The target was a type II toxin-antitoxin system RelE/ParE family toxin from an unclassified Rhizobium.

Target sequence: MAELVFTNRAKRDLRRMWQTIARHNNTAADGLYQRMMAKLQRASAYPFIGPARPEIAERARVIVEGNYIAIYEPTNTGILVVGIVDGRRDPETW

Starting nanobody, numbered sequentially along the chain: DVQLQESGGGLVQAGGSLRLSCAASGSIDDFIIMGWWRQAPGKEREFVARIADGEYTRLADSVKGRFTISIDSAENTLALQMNRLKPEDTAVYYCFAFDSRTYWGQGTQVTVSS

Predicted complex (target, then binder):
Amino acid sequence: MAELVFTNRAKRDLRRMWQTIARHNNTAADGLYQRMMAKLQRASAYPFIGPARPEIAERARVIVEGNYIAIYEPTNTGILVVGIVDGRRDPETW
Amino acid sequence: DVQLQESGGGLVQAGGSLRLSCAASGSIDDFIIMGWWRQAPGKEREFVARIADGEYTRLADSVKGRFTISIDSAENTLALQMNRLKPEDTAVYYCFAFDSRTYWGQGTQVTVSS
């Protein structure tokens, strides 16, 4: 069974992402959340699906949804999501 | 702008121990990932260890069982405890941190003699 694990930081990042959009549009925030979670669930089954970003960390990979970038690492049984960042805050990086 | 400063390097005999520290100019709790890389003379830079969210650790196979990575939030430092040192551990050790950009320290020399 594929495991999808979030650090406490990643859980807070996911909540913050939702809250930022929800200030203006709850439906859009829910949609973004659901699309991000669907992509992360797929990555838990296919851990190498996201492009590698070794400049972040040796095994770091990313999944993008909208302007948000989830950073994760493959594990033996799935993935560990270590954080979620707003790609607009550092556009030259993303 | 974040600055990282390593300390704790030096000369030690094989079998000995050293503890490296990395001080950050901003709050260390704001980083998604922190860790250590090292570079020996004439070699490519190599991963040593990283810690995510103060808890999720990963170490390179070559140092497992000998090195421990940790964060001290009260002192605002990242640490690398290095035990049972070998001559192969001789390198410049660099602290790194990531929040949405990657930051590197200047490096600290560790030399392990036979």

All structures and binding effects reported here were predicted by computation, and none was measured.

Trial 1 introduced F31E and I32D into CDR1 of the starting binder, the initial reference. Phe31 grazed target Arg9, while Ile32 packed against Arg9, Val82 and Gly83. In this binder, the pair sharply reduced predicted binding. No reliable pose emerged; charge in place of Ile32's nonpolar packing was a plausible cause, although either mutation could have contributed.

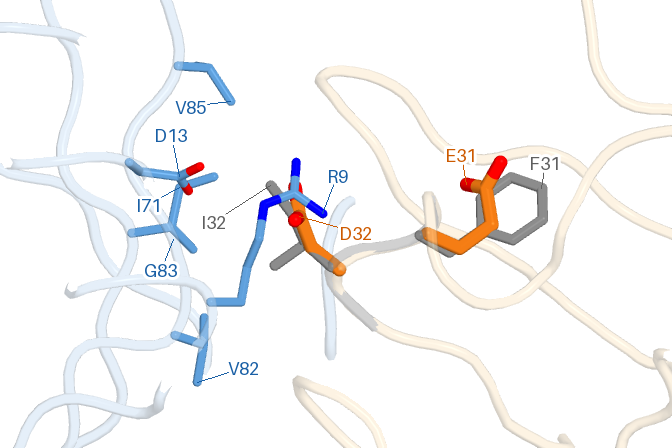
F31E and I32D overlaid on the earlier pose, with old side chains gray, new ones orange and target residues, including Arg9, Val82 and Gly83, blue. Here and below, any dashes link polar atoms that lie close in one sampled model; only those that persist from model to model count as bonds in the text.

Trial 2 changed only Phe31, at the edge of target Arg9, with F31I. The predicted effect on binding, judged against the reference, was a reduction. The variant could not be placed confidently, which the ring's marginal contact did not explain.

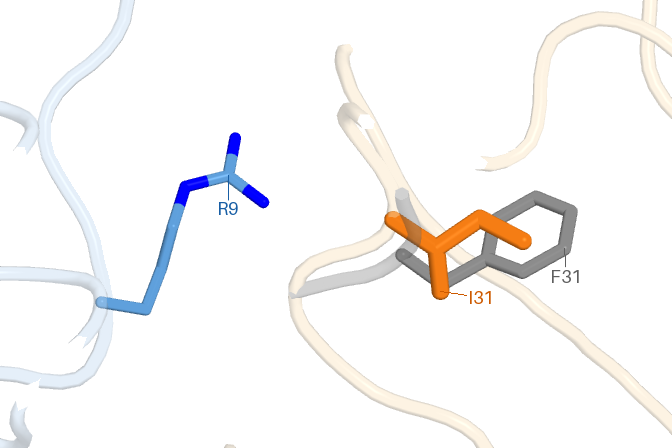
F31I beside target Arg9.

Trial 3 made R101L in CDR3, where Arg101 packed against target Asp90 and formed a salt bridge with it. With this mutation, binding was expected to be comparable, and the reference was retained. Leucine still lay against Asp90, suggesting that the charge pairing was dispensable.

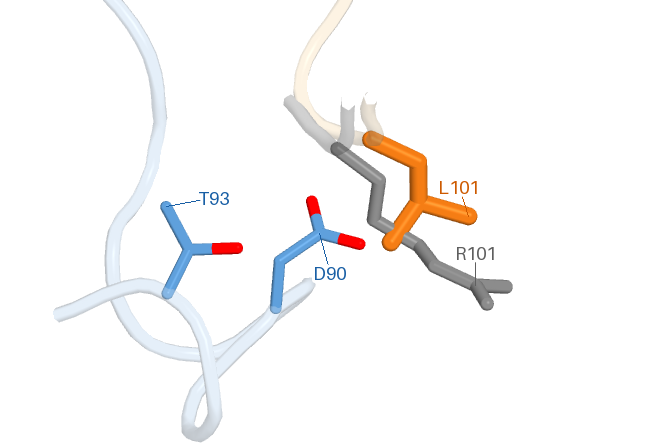
R101L with target Asp90 and Thr93.

Trial 4 applied F98I to a CDR3 ring nestled against target Ile56, Ile71 and Trp94. The mutation greatly weakened modelled binding. No dependable pose was found; a smaller, branched side chain probably could not cover this hydrophobic patch.

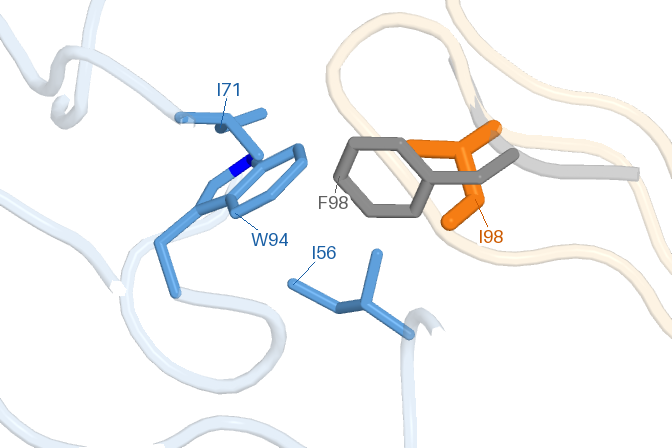
F98I among target Ile56, Ile71 and Trp94.

Trial 5 combined I33A in CDR1 with T102I in CDR3. Ile33 contacted target Ala57 and Val82, and Thr102 hydrogen-bonded to the backbone of target Glu55. The computed effect on binding was a large reduction. The pose became uncertain, perhaps through lost nonpolar bulk, loss of the threonine hydroxyl, or both.

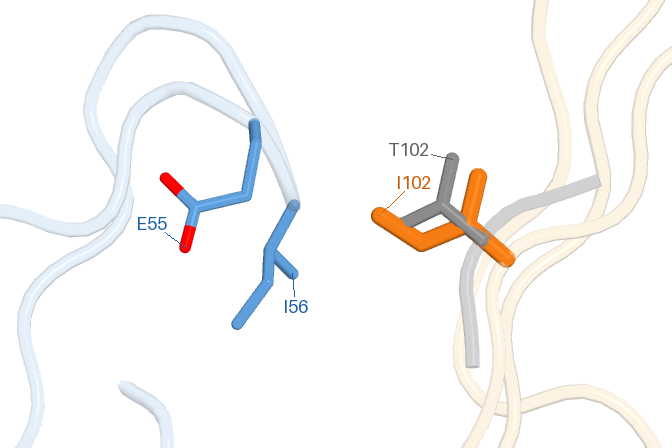
T102I near target Glu55 and Ile56.

Trial 6 tested F96H at the base of CDR3, where Phe96 only brushed target Ile56. Binding was expected to be better with this mutation, and the variant became the reference. His96 hydrogen-bonded to the backbone of target Glu55, apparently using a polar partner unavailable to a phenyl ring.

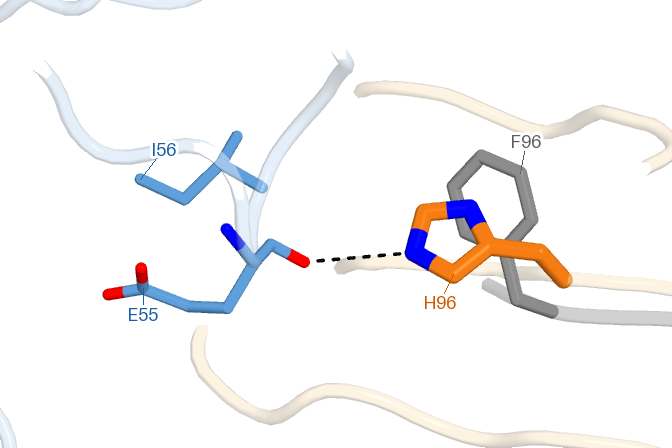
F96H near target Glu55 and Ile56.

Trial 7 paired I33F with F98G, altering the isoleucine against target Ala57 and Val82 and the ring against Ile56, Ile71 and Trp94. Together they severely reduced predicted binding. No convincing pose remained. Removing the ring probably emptied the hydrophobic patch, consistent with trial 4, and Phe33 may have added crowding.

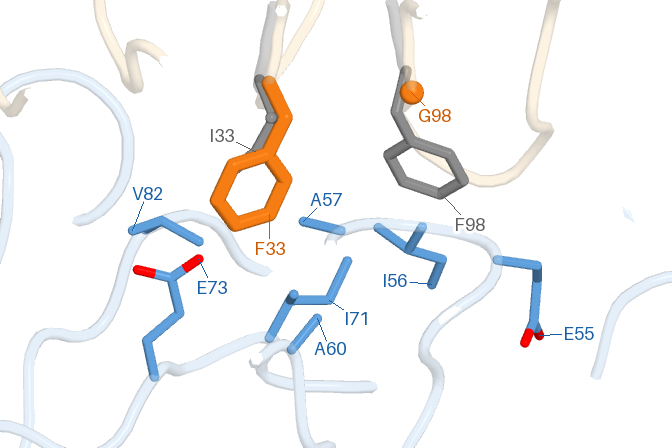
I33F and F98G with target residues including Ile56, Ala57, Ile71 and Val82.

Trial 8 made R58G in CDR2. Arg58 formed a salt bridge with target Glu58 and lay against target Arg59 despite their like charges. Relative to the reference, the modelled effect was a reduction in binding. Glycine made no lasting contact, and binder Trp37, Asp53 and Thr102 each lost an interaction, suggesting that the arginine also steadied the wider interface.

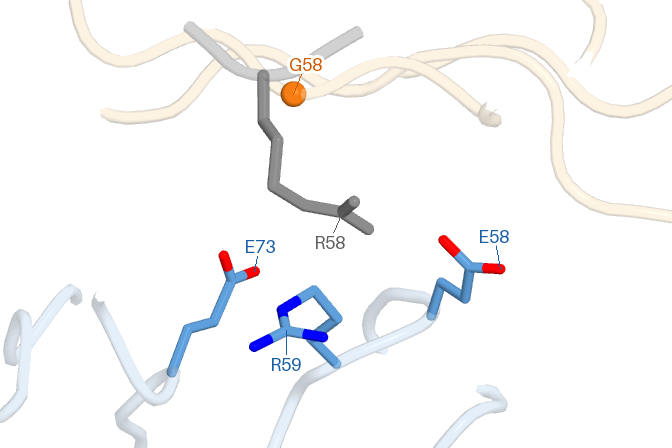
R58G with target Glu58, Arg59 and Glu73.

Trial 9 combined Y56M and R101N. Tyr56 in CDR2 rested on target Thr7 and Leu80, and Arg101 paired with target Asp90. With both mutations, binding was predicted to be poorer. Methionine kept the tyrosine's partners, whereas asparagine scarcely reached Asp90. Either that weakened contact or the missing aromatic ring could have been responsible.

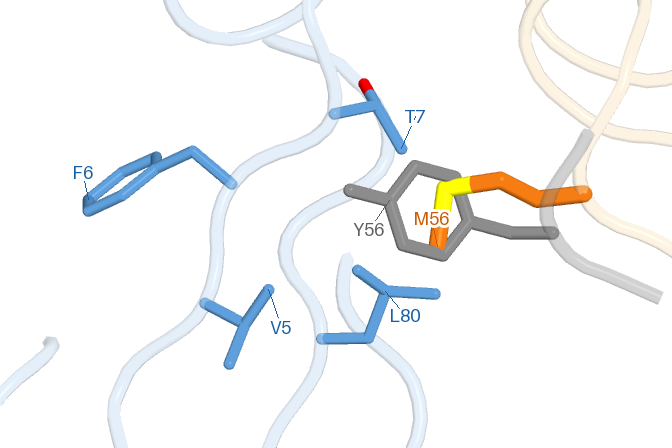
Y56M with target Val5, Phe6, Thr7 and Leu80.

Trial 10 introduced D53S in CDR2 and S100E in CDR3. Asp53 lay along target Thr7, Asn8 and Arg9, bonding to the backbone of the last two, while Ser100 hydrogen-bonded to target Asp90. In this binder, the pair boosted predicted binding, and both were carried forward. Ser53 kept the Thr7 contact and the Arg9 bond. Glu100 packed against target Val85 and Arg89, formed a salt bridge with Arg89 and made a backbone hydrogen bond to Thr93. Binder Tyr56 also reached target Val5, and binder Asp99 paired with target Arg9. Better charge matching may have helped, but this trial did not separate the mutations.

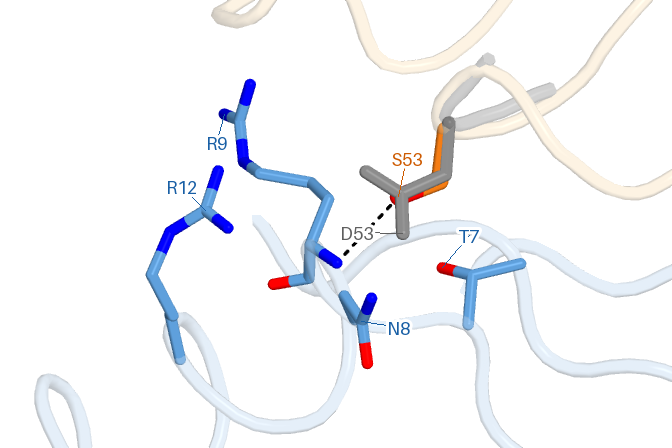
D53S with target Thr7, Asn8, Arg9 and Arg12.

Trial 11 made the reversion H96F, replacing the histidine bonded to the backbone of target Glu55. Its computed effect on binding was a reduction. Phenylalanine again only skimmed target Ile56, and binder Arg101 lost its packing against target Asp90. This supported a role for the histidine's hydrogen bond.

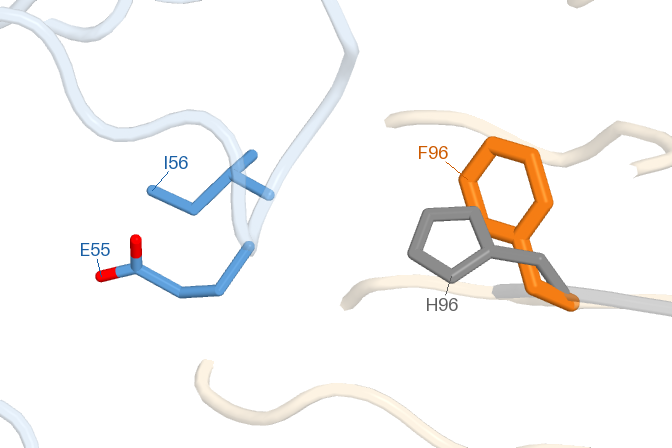
H96F near target Glu55 and Ile56.

Trial 12 combined S53D and R58S. Ser53 contacted target Thr7 and the Arg9 backbone, and Arg58 engaged target Glu58 and Arg59. Binding was expected to be much poorer with this pair. Asp53 bonded to the Asn8 backbone instead, Ser58 had no stable partner, and binder Trp37, Tyr56 and Thr102 lost contacts. New packing between binder Arg50 and target Ala57 apparently did not compensate.

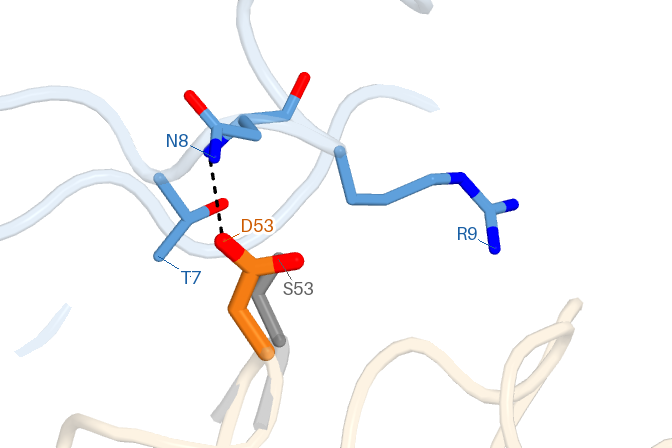
S53D with target Thr7, Asn8 and Arg9.

Trial 13 made R50S and Y56D in CDR2. Arg50 formed a salt bridge with target Glu73, and Tyr56 covered target Val5, Thr7 and Leu80. These mutations strongly reduced modelled binding. Ser50 held no contact, while Asp56 packed only against Leu80 and sat near Glu73. Exchanging attraction for repulsion at that glutamate probably compounded the lost packing.

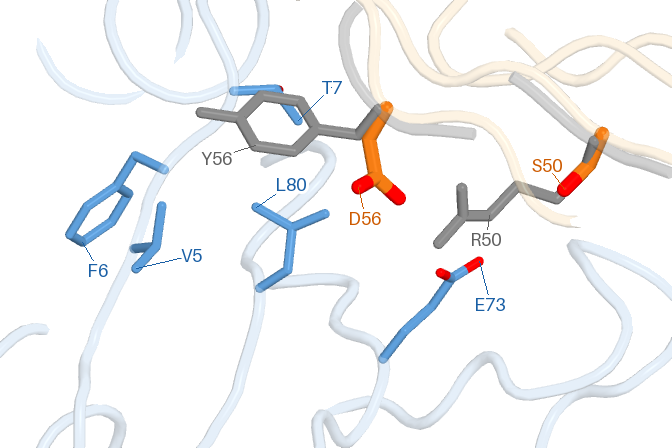
R50S and Y56D with target residues including Val5, Thr7, Glu73 and Leu80.

Trial 14 tested R58S alone, replacing the partner of target Glu58 and Arg59. Against the reference, the predicted effect was weaker binding. Serine engaged neither residue, and packing was lost between framework Trp37 and target Glu58 and between binder Arg101 and target Asp90. As with glycine, insufficient reach and charge were the likely causes.

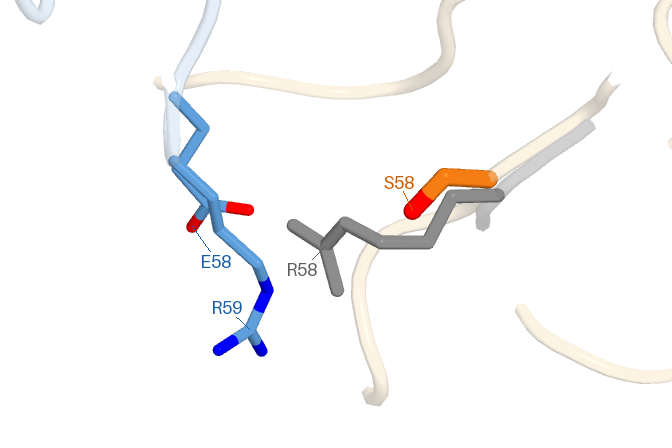
R58S with target Glu58 and Arg59.

Trial 15 paired S53A with R58Y, changing the serine at target Thr7 and Arg9 and the arginine at Glu58 and Arg59. With these mutations, binding was expected to be far poorer. Ala53 still touched Thr7, Tyr58 lay against Arg59, and binder Glu55 reached target Thr7 and Asn8. Packing alone seemed unable to replace the lost hydrogen bond and salt bridge.

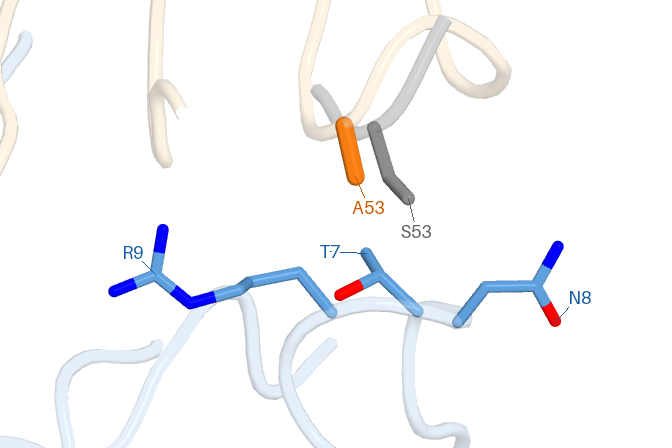
S53A with target Thr7, Asn8 and Arg9.

Trial 16 made I33L, at the CDR1 contact with target Ala57 and Val82. In this binder, the mutation lowered predicted binding. Leucine retained only Ala57, suggesting that side-chain shape mattered even at equal size.

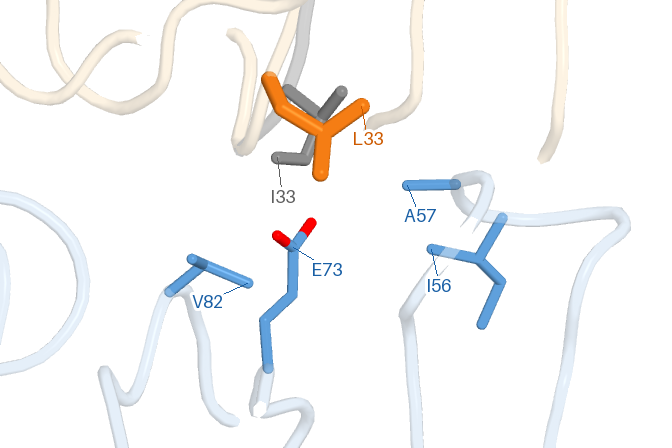
I33L with target Ile56, Ala57, Glu73 and Val82.

Trial 17 combined A52Q and R58N in CDR2. Ala52 sat against target Val82, and Arg58 against target Glu58 and Arg59. The computed effect on binding was a steep reduction. Gln52 contacted target Glu73, Leu80 and Val82 and hydrogen-bonded to Glu73, which Asn58 hardly reached. Binder Arg50 took over Arg58's partners, while binder Tyr56, His96 and Glu100 lost contacts. The added bulk and missing arginine may together have shifted the binder.

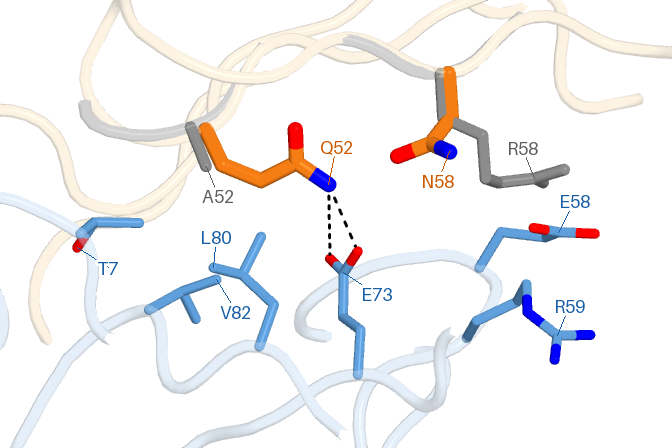
A52Q and R58N with target residues including Glu58, Arg59, Glu73 and Val82.

Trial 18 made S53D alone, replacing the serine that touched target Thr7 and bonded to the Arg9 backbone. With this reversion, binding was predicted to be poorer. Aspartate lay along Thr7, Asn8 and Arg9 but bonded only to the Asn8 backbone. A small, neutral hydroxyl side chain apparently suited this segment better, at least with binder Glu100 present.

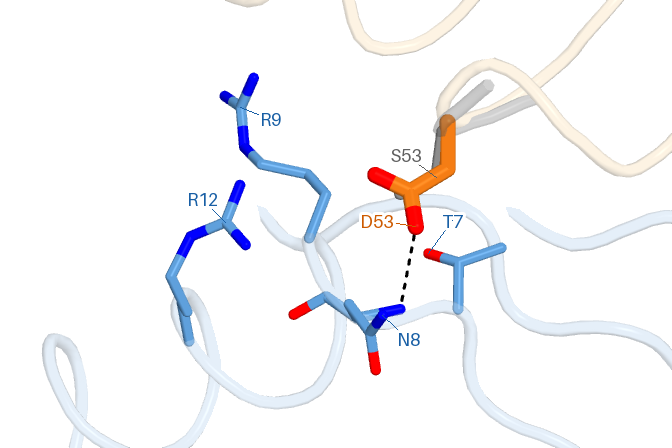
S53D with target Thr7, Asn8, Arg9 and Arg12.

Trial 19 introduced M34A in CDR1, where Met34 had no persistent target contact. The mutation improved modelled binding and was kept. Ala34 likewise stayed clear of the target, but binder Glu55 gained packing against target Thr7 and Asn8, and binder Glu100 lost packing against target Val85 and Arg89. These contacts did not clearly explain the gain, which may have reflected loop repositioning.

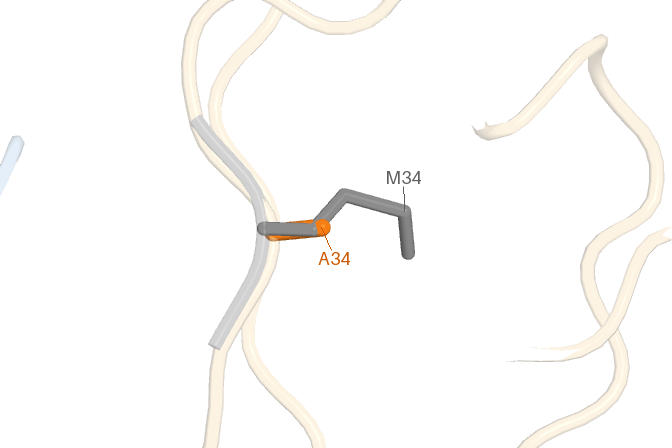
M34A, with no target residue close enough to be drawn.

The best design carried M34A, D53S, F96H and S100E. It was predicted to bind far better than the starting nanobody, with a confidently modelled interface.

Final sequence: DVQLQESGGGLVQAGGSLRLSCAASGSIDDFIIAGWWRQAPGKEREFVARIASGEYTRLADSVKGRFTISIDSAENTLALQMNRLKPEDTAVYYCHAFDERTYWGQGTQVTVSS

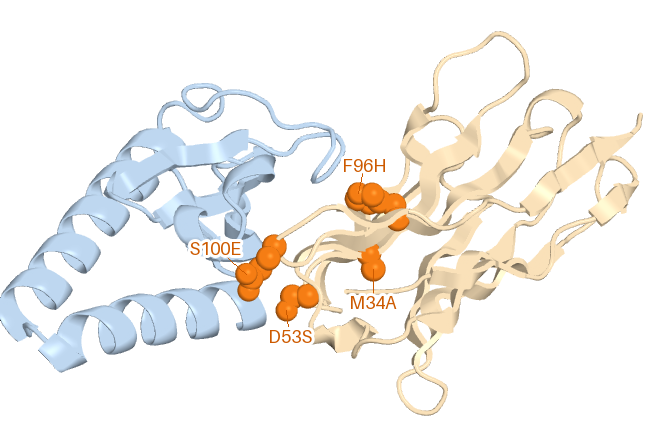
The final complex, with the target pale blue, the binder pale orange and side chains that differ from the start as orange spheres.

Overall, the predictions favored closely fitted nonpolar contacts: aromatic Phe98 against target Ile56, Ile71 and Trp94, isoleucines at binder positions 32 and 33 near target Val82 and Ala57, and probably small Ala52 and aromatic Tyr56, although positions 32, 52 and 56 were changed only in double mutants. They also favored hydrogen bonds to the target backbone, from Ser53 to target Arg9 and from His96 and Thr102 to target Glu55. Complementary charges completed the interface, with binder Arg50 and Arg58 facing target Glu73 and Glu58, and binder Asp30, Asp99 and Glu100 facing target Arg12, Arg9 and Arg89. Binder position 101 tolerated leucine, while Phe31 and Ala34 were preferred despite little or no direct contact. The predictions disfavored replacing Arg58, removing the Phe98 ring, reshaping Ile33, restoring Asp53 or Phe96, and combinations that put acidic side chains on nonpolar contacts or beside target Glu73.